Engineer: A leucine lying between two cysteines of a zinc finger loop marks this site. The target is a zinc finger DksA/TraR C4-type domain-containing protein from Vibrio: MKHLARIEVAISEKKESLKSLEEKYKSLDINDCTDQLDRSQVNEERDRIQALINQKNASLIQCERVKVFLSSNPDFDDCCLECGEELNLNRLEKFPEKLRCIDCEK

The starting binder is a nanobody, numbered sequentially along its chain: QVQLVESGGGMVQPGGSLRLSCAASGFPISSYWMSWVRRAPGKGPEWVSTIRPRRGSTNYADSVKGRFTISRDNAKNTLYLQMNSLKPEDTALYYCAALDPDTLEYHWGQGTQVTVSS

This is the structural model for those sequences.
């Protein structure tokens, strides 16, 4: 069973990406902008980065839940929690935290 | 309010049969990942069998394959475990478990005792 190892890699990668995004957010200092256009552009970039941070945090929370679930359920056989069909292996490799198949995902 | 109540346990001789029941309320068992888990004296929990949502495909631990059958009656909202050819090593407290698909946590019943001895 490699799914637990995949989710731990995904967690580590998302934490590293999140740290990078947070550092970039901190580097955008609106107080250094004296031009109205420059200030507007910095605000738009800050908003974009904040949205990415929020998305990554939500994804990380789900990964942590899945890690706990897999650790407690070594008999899990990678089937959709909603319909019971086998999860697509390529999709599961990219998104190990998604335990619903694409047809059941909302 | 999710509730699981196991019944049907008891004392039986080796080679005998029992059918366990798990009456579920608060959710439709046809939409949940349902399992039987057992805990033998002095041992940790051991997964026995699972029936998956919707189509109801099943899976079994190697130690019970061919002897135990998991099933459900969606109209009665009840999960079953038919246990045949029972062995002394099947002696355990048997639990019904429902996986909550939103929290990824199990809801457990109180368990029903199965004792296989001559």
């Amino acid at each position: 069973m490699k799914h637990l190892a995949r989710i731990e890699v995904a967690i580590s990668e998302k934490k590293e990406s999140l740290k990078s995004l947070e550092e970039k957010y901190k580097s955008l200092d609106i107080n250094d902008c004296t031009d109205q256009l420059d200030r507007s552009q910095v605000n738009e970039e800050r908003d974009r980065i904040q949205a990415l941070i929020n998305q990554k945090n939500a994804s990380l929370i789900q990964c942590e839940r899945v890690k706990v679930f897999l650790s407690s359920n070594p008999d899990f056989d990678d089937c959709c929690l909603e319909c019971g069909e086998e999860l697509n292996l390529n999709r599961l490799e990219k998104f190990p935290e998604k335990l619903r198949c694409i047809d059941c995902e909302k | 309010q999710v509730q699981l109540v196991e019944s049907g346990g008891g004392m039986v001789q080796p080679g005998g049969s029992l059918r366990l029941s798990c009456a579920a309320s608060g959710f439709p068992i046809s939409s949940y990942w349902m399992s039987w888990v057992r805990r033998a004296p002095g041992k940790g929990p051991e997964w026995v069998s699972t029936i998956r949502p919707r189509r109801g495909s099943t899976n079994y631990a190697d130690s019970v394959k061919g002897r135990f059958t998991i099933s459900r009656d969606n109209a009665k909202n009840t999960l079953y475990l038919q246990m045949n050819s029972l062995k002394p090593e099947d002696t355990a407290l048997y639990y019904c478990a429902a996986l909550d698909p939103d929290t990824l946590e199990y809801h457990w019943g109180q368990g029903t005792q199965v004792t296989v001895s001559s």

Analyst: The structures and the effects on binding are all predictions, and they may be mistaken.

Engineer: What does L to K at position 104, in the binder's CDR3, do?

Analyst: The starting design has no reliable placement on the target, so the leucine has no assignable contacts. Predicted binding is weaker with lysine. The variant cannot be placed either, which leaves the cause open.

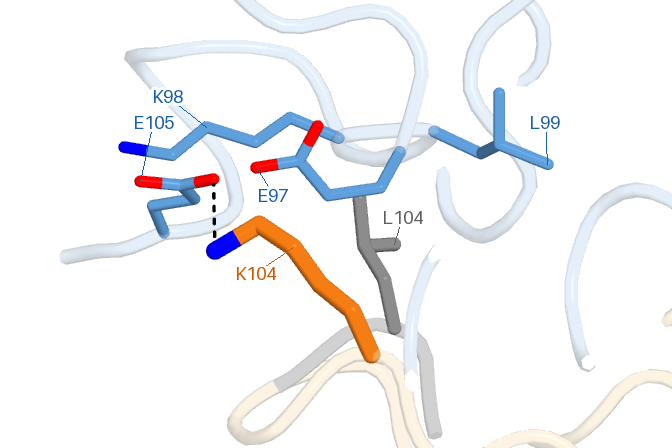
L to K at position 104, with the old binder laid onto the new pose, the old side chain gray, the new one orange, and target E97, K98, L99 and E105 blue. These views use one predicted model apiece and draw its polar contacts as dashes; the text goes by what most predictions agree on, which may be fewer bonds.

Engineer: And S to D at position 57, in CDR2?

Analyst: The serine's partners are likewise unknown. Aspartate comes out behind the start in the prediction, and there is still no dependable interface to explain why.

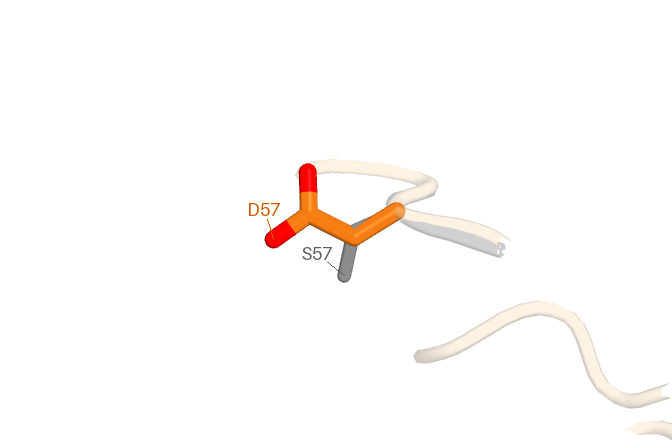
S to D at position 57, with the old binder laid onto the new pose and no target residue close enough to draw.

Engineer: What about W to E at position 33, in CDR1?

Analyst: This trades a large aromatic residue, its contacts also unknown, for an acid. Predicted binding is reduced, and the binder's placement stays uncertain.

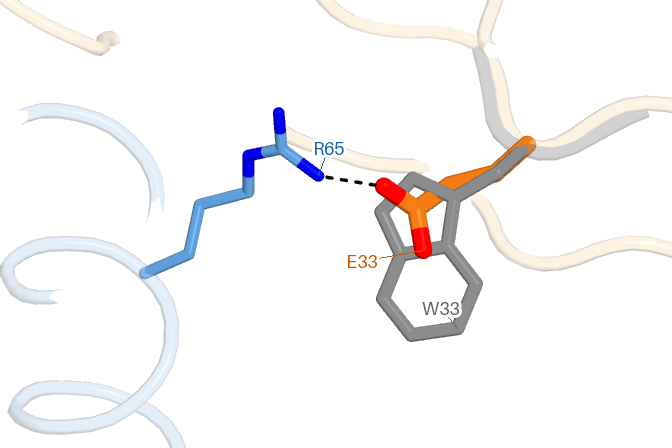
W to E at position 33 near target R65, with the old binder laid onto the new pose.

Engineer: How does R to I at position 52, in CDR2, fare?

Analyst: The arginine has no defined partner. A branched hydrocarbon in its place is predicted to impair binding, again without a trustworthy pose. The start remains the running best.

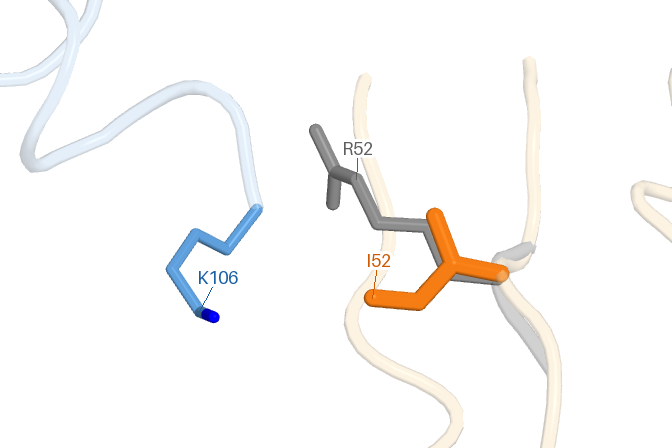
R to I at position 52 near target K106, with the old binder laid onto the new pose.

Engineer: And R to Y at position 52?

Analyst: Replacing the same arginine with tyrosine makes predicted binding stronger, and this variant becomes the running best. The binder now takes a definite pose, with Y52 lying against target L81 and G84 and hydrogen bonding to target D77. The flat ring probably suits this loop, where glycine leaves the backbone exposed.

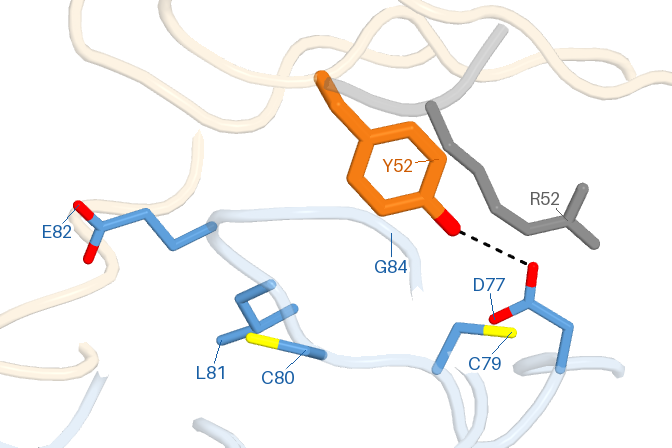
R to Y at position 52, with target D77, L81, E82 and G84.

Engineer: With Y52 carried forward, what does I to V at position 29 do?

Analyst: This CDR1 isoleucine makes no lasting contact with the target. Predicted binding is essentially unchanged, so isoleucine stays. Valine has no steady partner either, which may be why it matters little. Elsewhere, binder W108 meets target S72, and binder D102 is no longer near the like charge of target E82.

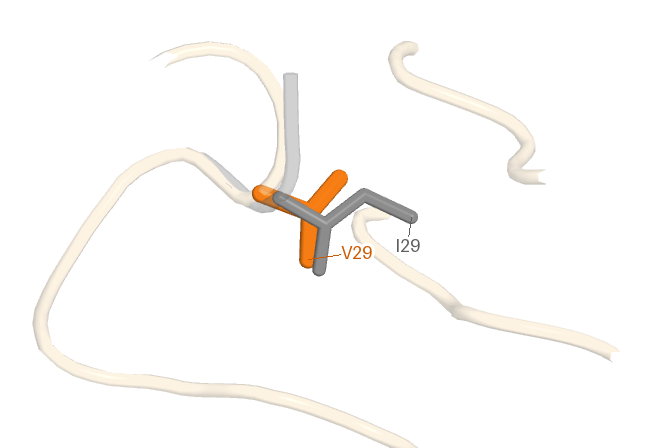
I to V at position 29, with no target residue close enough to draw.

Engineer: What about L to E at position 104?

Analyst: In the running best, this leucine rests against Q62 and R65 on a target helix. Predicted binding is far weaker, and the defined pose is lost. Although glutamate could in principle pair with R65, the position seems to need a nonpolar side chain, which would fit the lysine result too.

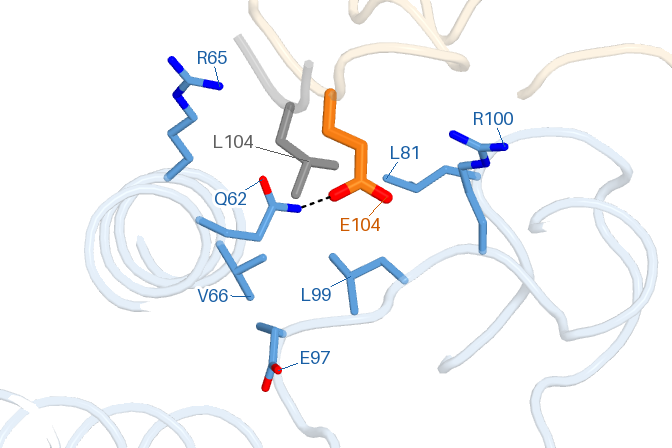
L to E at position 104, with target Q62, R65, V66 and L99.

Engineer: And S to Y at position 57?

Analyst: The serine just grazes target C83. Tyrosine comes out far behind in the prediction, with no reliable placement. There may be too little room for a ring beside the cysteine loop.

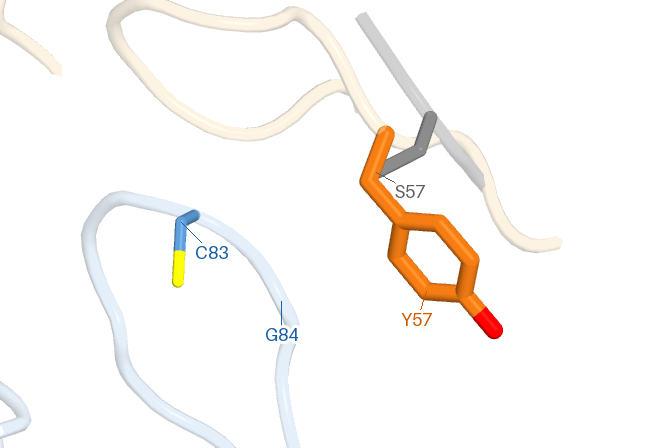
S to Y at position 57, with target C83 and G84.

Engineer: What happens with P to Y at position 53, in CDR2?

Analyst: The proline sits against target L81 and E82. Predicted binding is greatly reduced, and the binder no longer settles into a clear pose. Proline restricts the backbone, so it may hold CDR2 in shape as well as fitting a tight space.

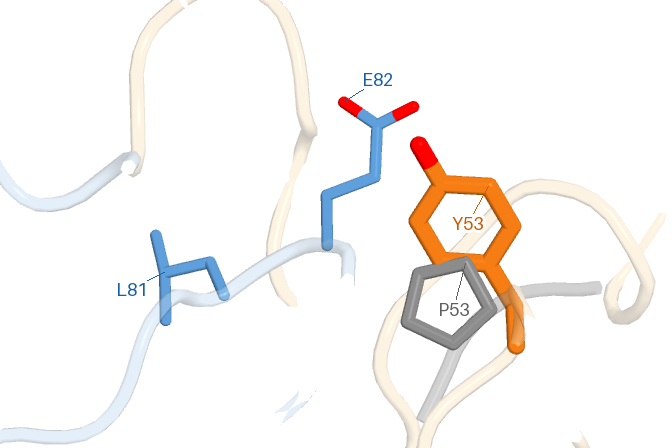
P to Y at position 53 beside target L81 and E82, with the variant laid onto the earlier design's pose.

Engineer: What about N to L at position 59 together with E to G at position 105?

Analyst: Binder N59, in CDR2, hydrogen bonds to target D77, while binder E105, in CDR3, lies against target R65 and forms a salt bridge with it. The pair is predicted to impair binding severely, and the pose becomes uncertain. Neither new side chain can make those polar interactions, but the effects of the two substitutions cannot be separated.

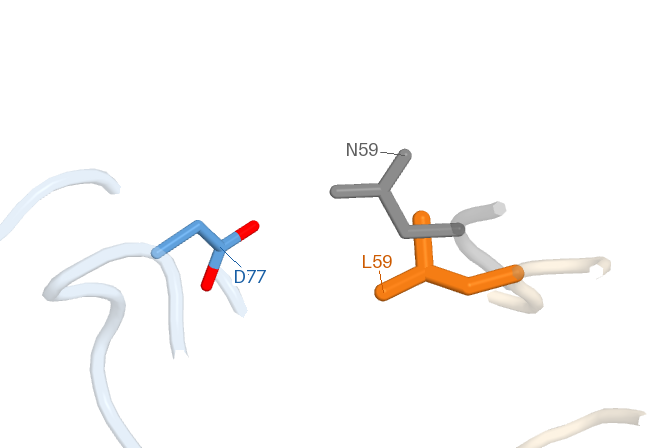
N to L at position 59, with target D77.

Engineer: And P to K at position 53?

Analyst: This again removes the proline touching target L81 and E82. Predicted binding is much weaker, with no dependable pose. Any attraction to E82 apparently fails to replace the compact, rigid ring.

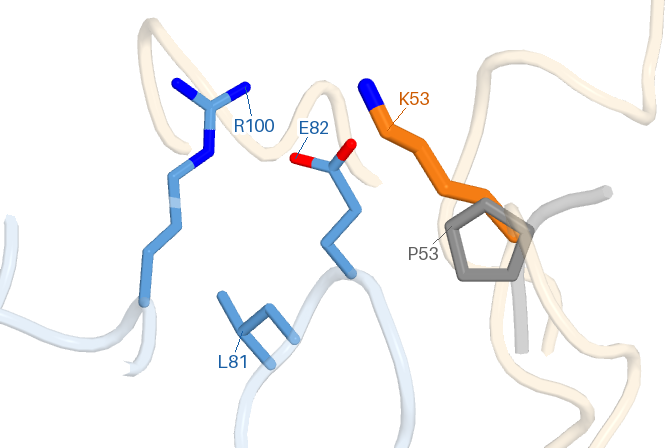
P to K at position 53, with target L81, E82 and R100.

Engineer: How about W to K at position 33?

Analyst: The tryptophan now lies against target F69, F76 and L81. Lysine comes out ahead in the prediction and joins Y52 in the running best. It only brushes F76 and L81, but binder Y52 gains contact with target E82 and C83, and binder R54 exchanges its salt bridge to E82 for a hydrogen bond between their backbones. Binder P45 and P101 lose contact with target P74 and L81, respectively.

Removing bulk may let CDR2 settle along the loop. Glutamate was unfavorable here, albeit in the starting design, so charge may also matter near this acidic surface.

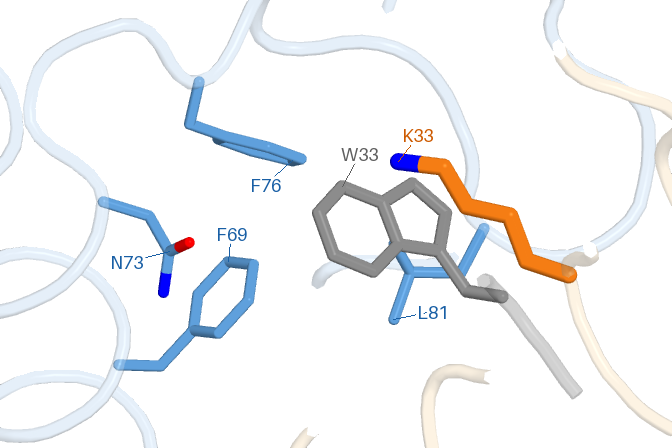
W to K at position 33, with target F69, N73, F76 and L81.

Engineer: With K33 in place, what does P to Y at position 53 do?

Analyst: The proline's contact is now with target E82 alone. Predicted binding is again far weaker, and no clear pose remains. The same result in both backgrounds supports a role for proline in shaping the loop.

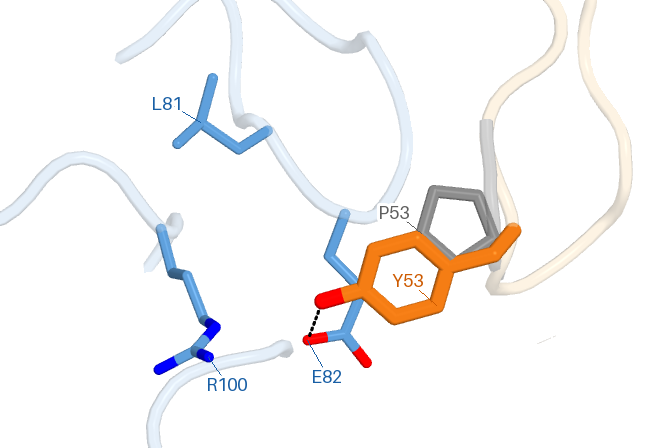
P to Y at position 53, with target L81, E82 and R100.

Engineer: And L to I at position 104?

Analyst: The leucine now nestles against target R65, V66 and F69. With isoleucine, predicted binding is reduced. It touches F69 and L81, leaving R65 and V66, while binder D102 loses a backbone hydrogen bond to target R65 and gains a salt bridge with target R100. Shape seems to count as well as hydrophobicity, since isoleucine branches closer to the backbone.

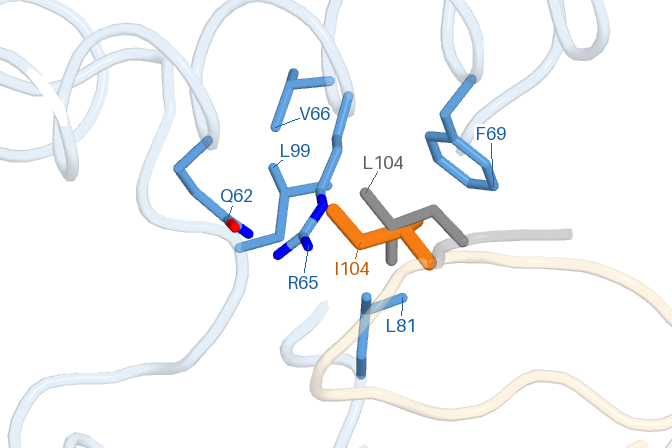
L to I at position 104, with target R65, V66, F69 and L81.

Engineer: What about Y to Q at position 106, in CDR3?

Analyst: The tyrosine leans on target N73. Predicted binding is improved, and Q106 is carried forward. Glutamine hydrogen bonds to N73, plausibly a better match for that amide than a ring. Binder D102 also gains a backbone hydrogen bond to target Q62 and a salt bridge with target R100. Binder R54 regains its salt bridge with target E82, giving up contact with C83 and hydrogen bonds to the backbones of E82 and D103. The benefit may therefore be spread across the interface.

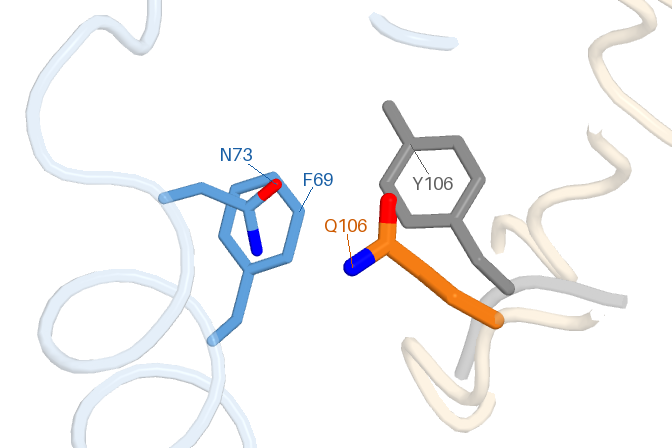
Y to Q at position 106, with target F69 and N73.

Engineer: And Y to L at position 52?

Analyst: The tyrosine spans target L81, E82, C83 and G84. Leucine falls far behind in the prediction. It reaches only E82 and C83, and hydrogen bonds from binder S57 to target C83 and binder Q106 to target N73 disappear. Together with the earlier isoleucine, this suggests that a branched aliphatic residue cannot stand in for the broad ring.

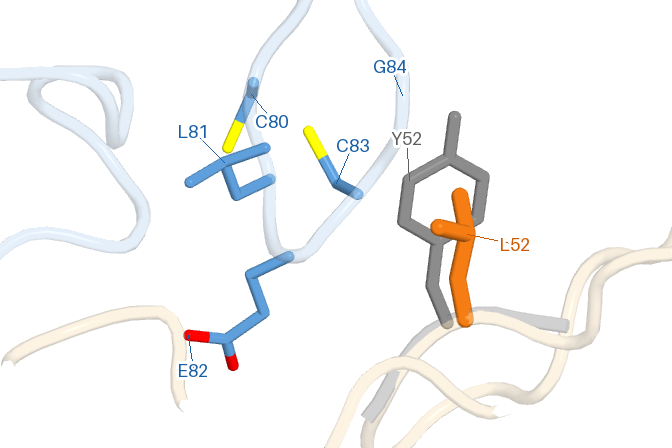
Y to L at position 52, with target C80 through G84.

Engineer: What does S to V at position 57 do?

Analyst: The serine hydrogen bonds to the backbone of target C83. Predicted binding is about the same, so the running best keeps serine. Valine only skims C83, while binder R54 swaps its salt bridge for contact with target C83 and hydrogen bonds to the backbones of target E82 and D103. The serine's bond appears dispensable, or that shift makes up for it.

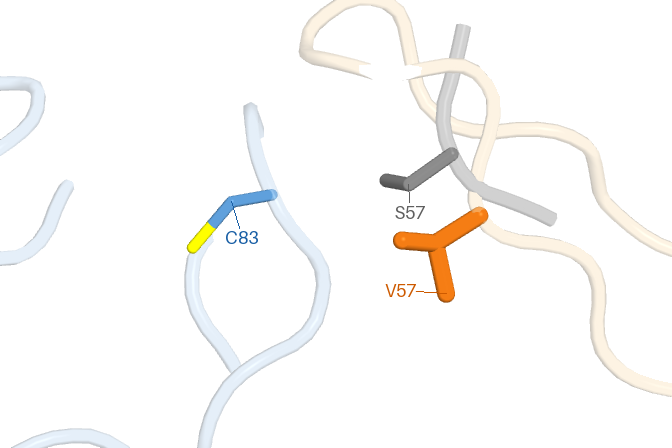
S to V at position 57, with target C83.

Engineer: And S to A at position 57 together with D to R at position 102, in CDR3?

Analyst: The serine has that bond to target C83, and the aspartate has a salt bridge with target R100 and a backbone hydrogen bond to target Q62. The pair is predicted to improve binding and enters the running best. Alanine lightly touches C83, while arginine keeps the Q62 bond and lies against R100 despite their like charges. Binder R54 shifts as it does with valine, and binder Q106 loses its hydrogen bond to target N73.

Arginines can stack, which might offset the repulsion, but the contacts do not clearly explain the gain, and neither substitution can be credited alone.

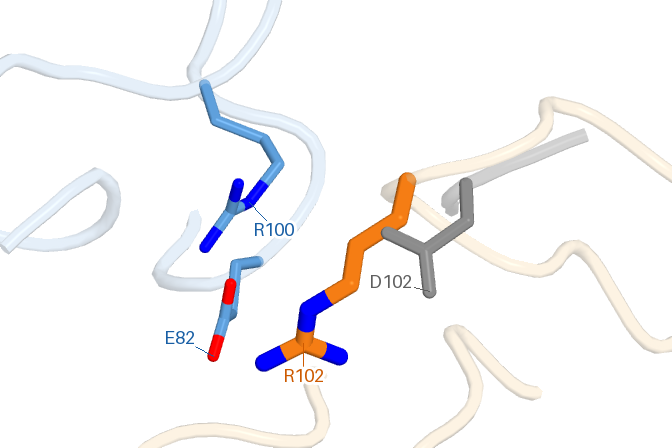
D to R at position 102, with target E82 and R100.

Engineer: Which design is best overall?

Analyst: The one carrying K33, Y52, A57, R102 and Q106. Its predicted binding is far stronger than the start's, and its interface is modelled with confidence. Its sequence is: QVQLVESGGGMVQPGGSLRLSCAASGFPISSYKMSWVRRAPGKGPEWVSTIYPRRGATNYADSVKGRFTISRDNAKNTLYLQMNSLKPEDTALYYCAALDPRTLEQHWGQGTQVTVSS

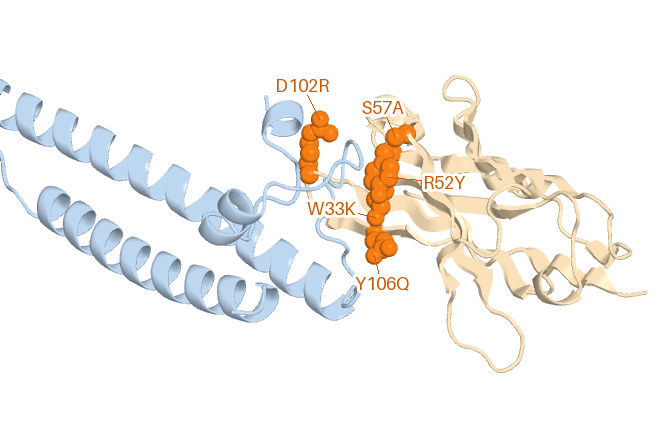
The whole final complex, with the target pale blue, the binder pale orange, and side chains that differ from the start as orange spheres.

Engineer: So what does this target want from a binder?

Analyst: Along the target loop from L81 to G84, the predictions favor tyrosine at binder position 52 and proline at 53. Beside them, binder R54 hydrogen bonds to the target backbone, though no variant tests it.

Against target R65, V66, F69 and L99, they favor leucine at binder position 104. The rest of CDR3 extends that contact, with binder L99 on target F69 and L81, binder P101 on target L81, E82 and R100, and binder T103 on target R65. Around this core they favor lysine at 33, glutamine at 106, and alanine at 57 paired with arginine at 102.

They disfavor charge or isoleucine at 104, branched aliphatic residues at 52, large replacements for the proline at 53, tyrosine or aspartate at 57, glutamate at 33, and removing the polar side chains at 59 and 105 together.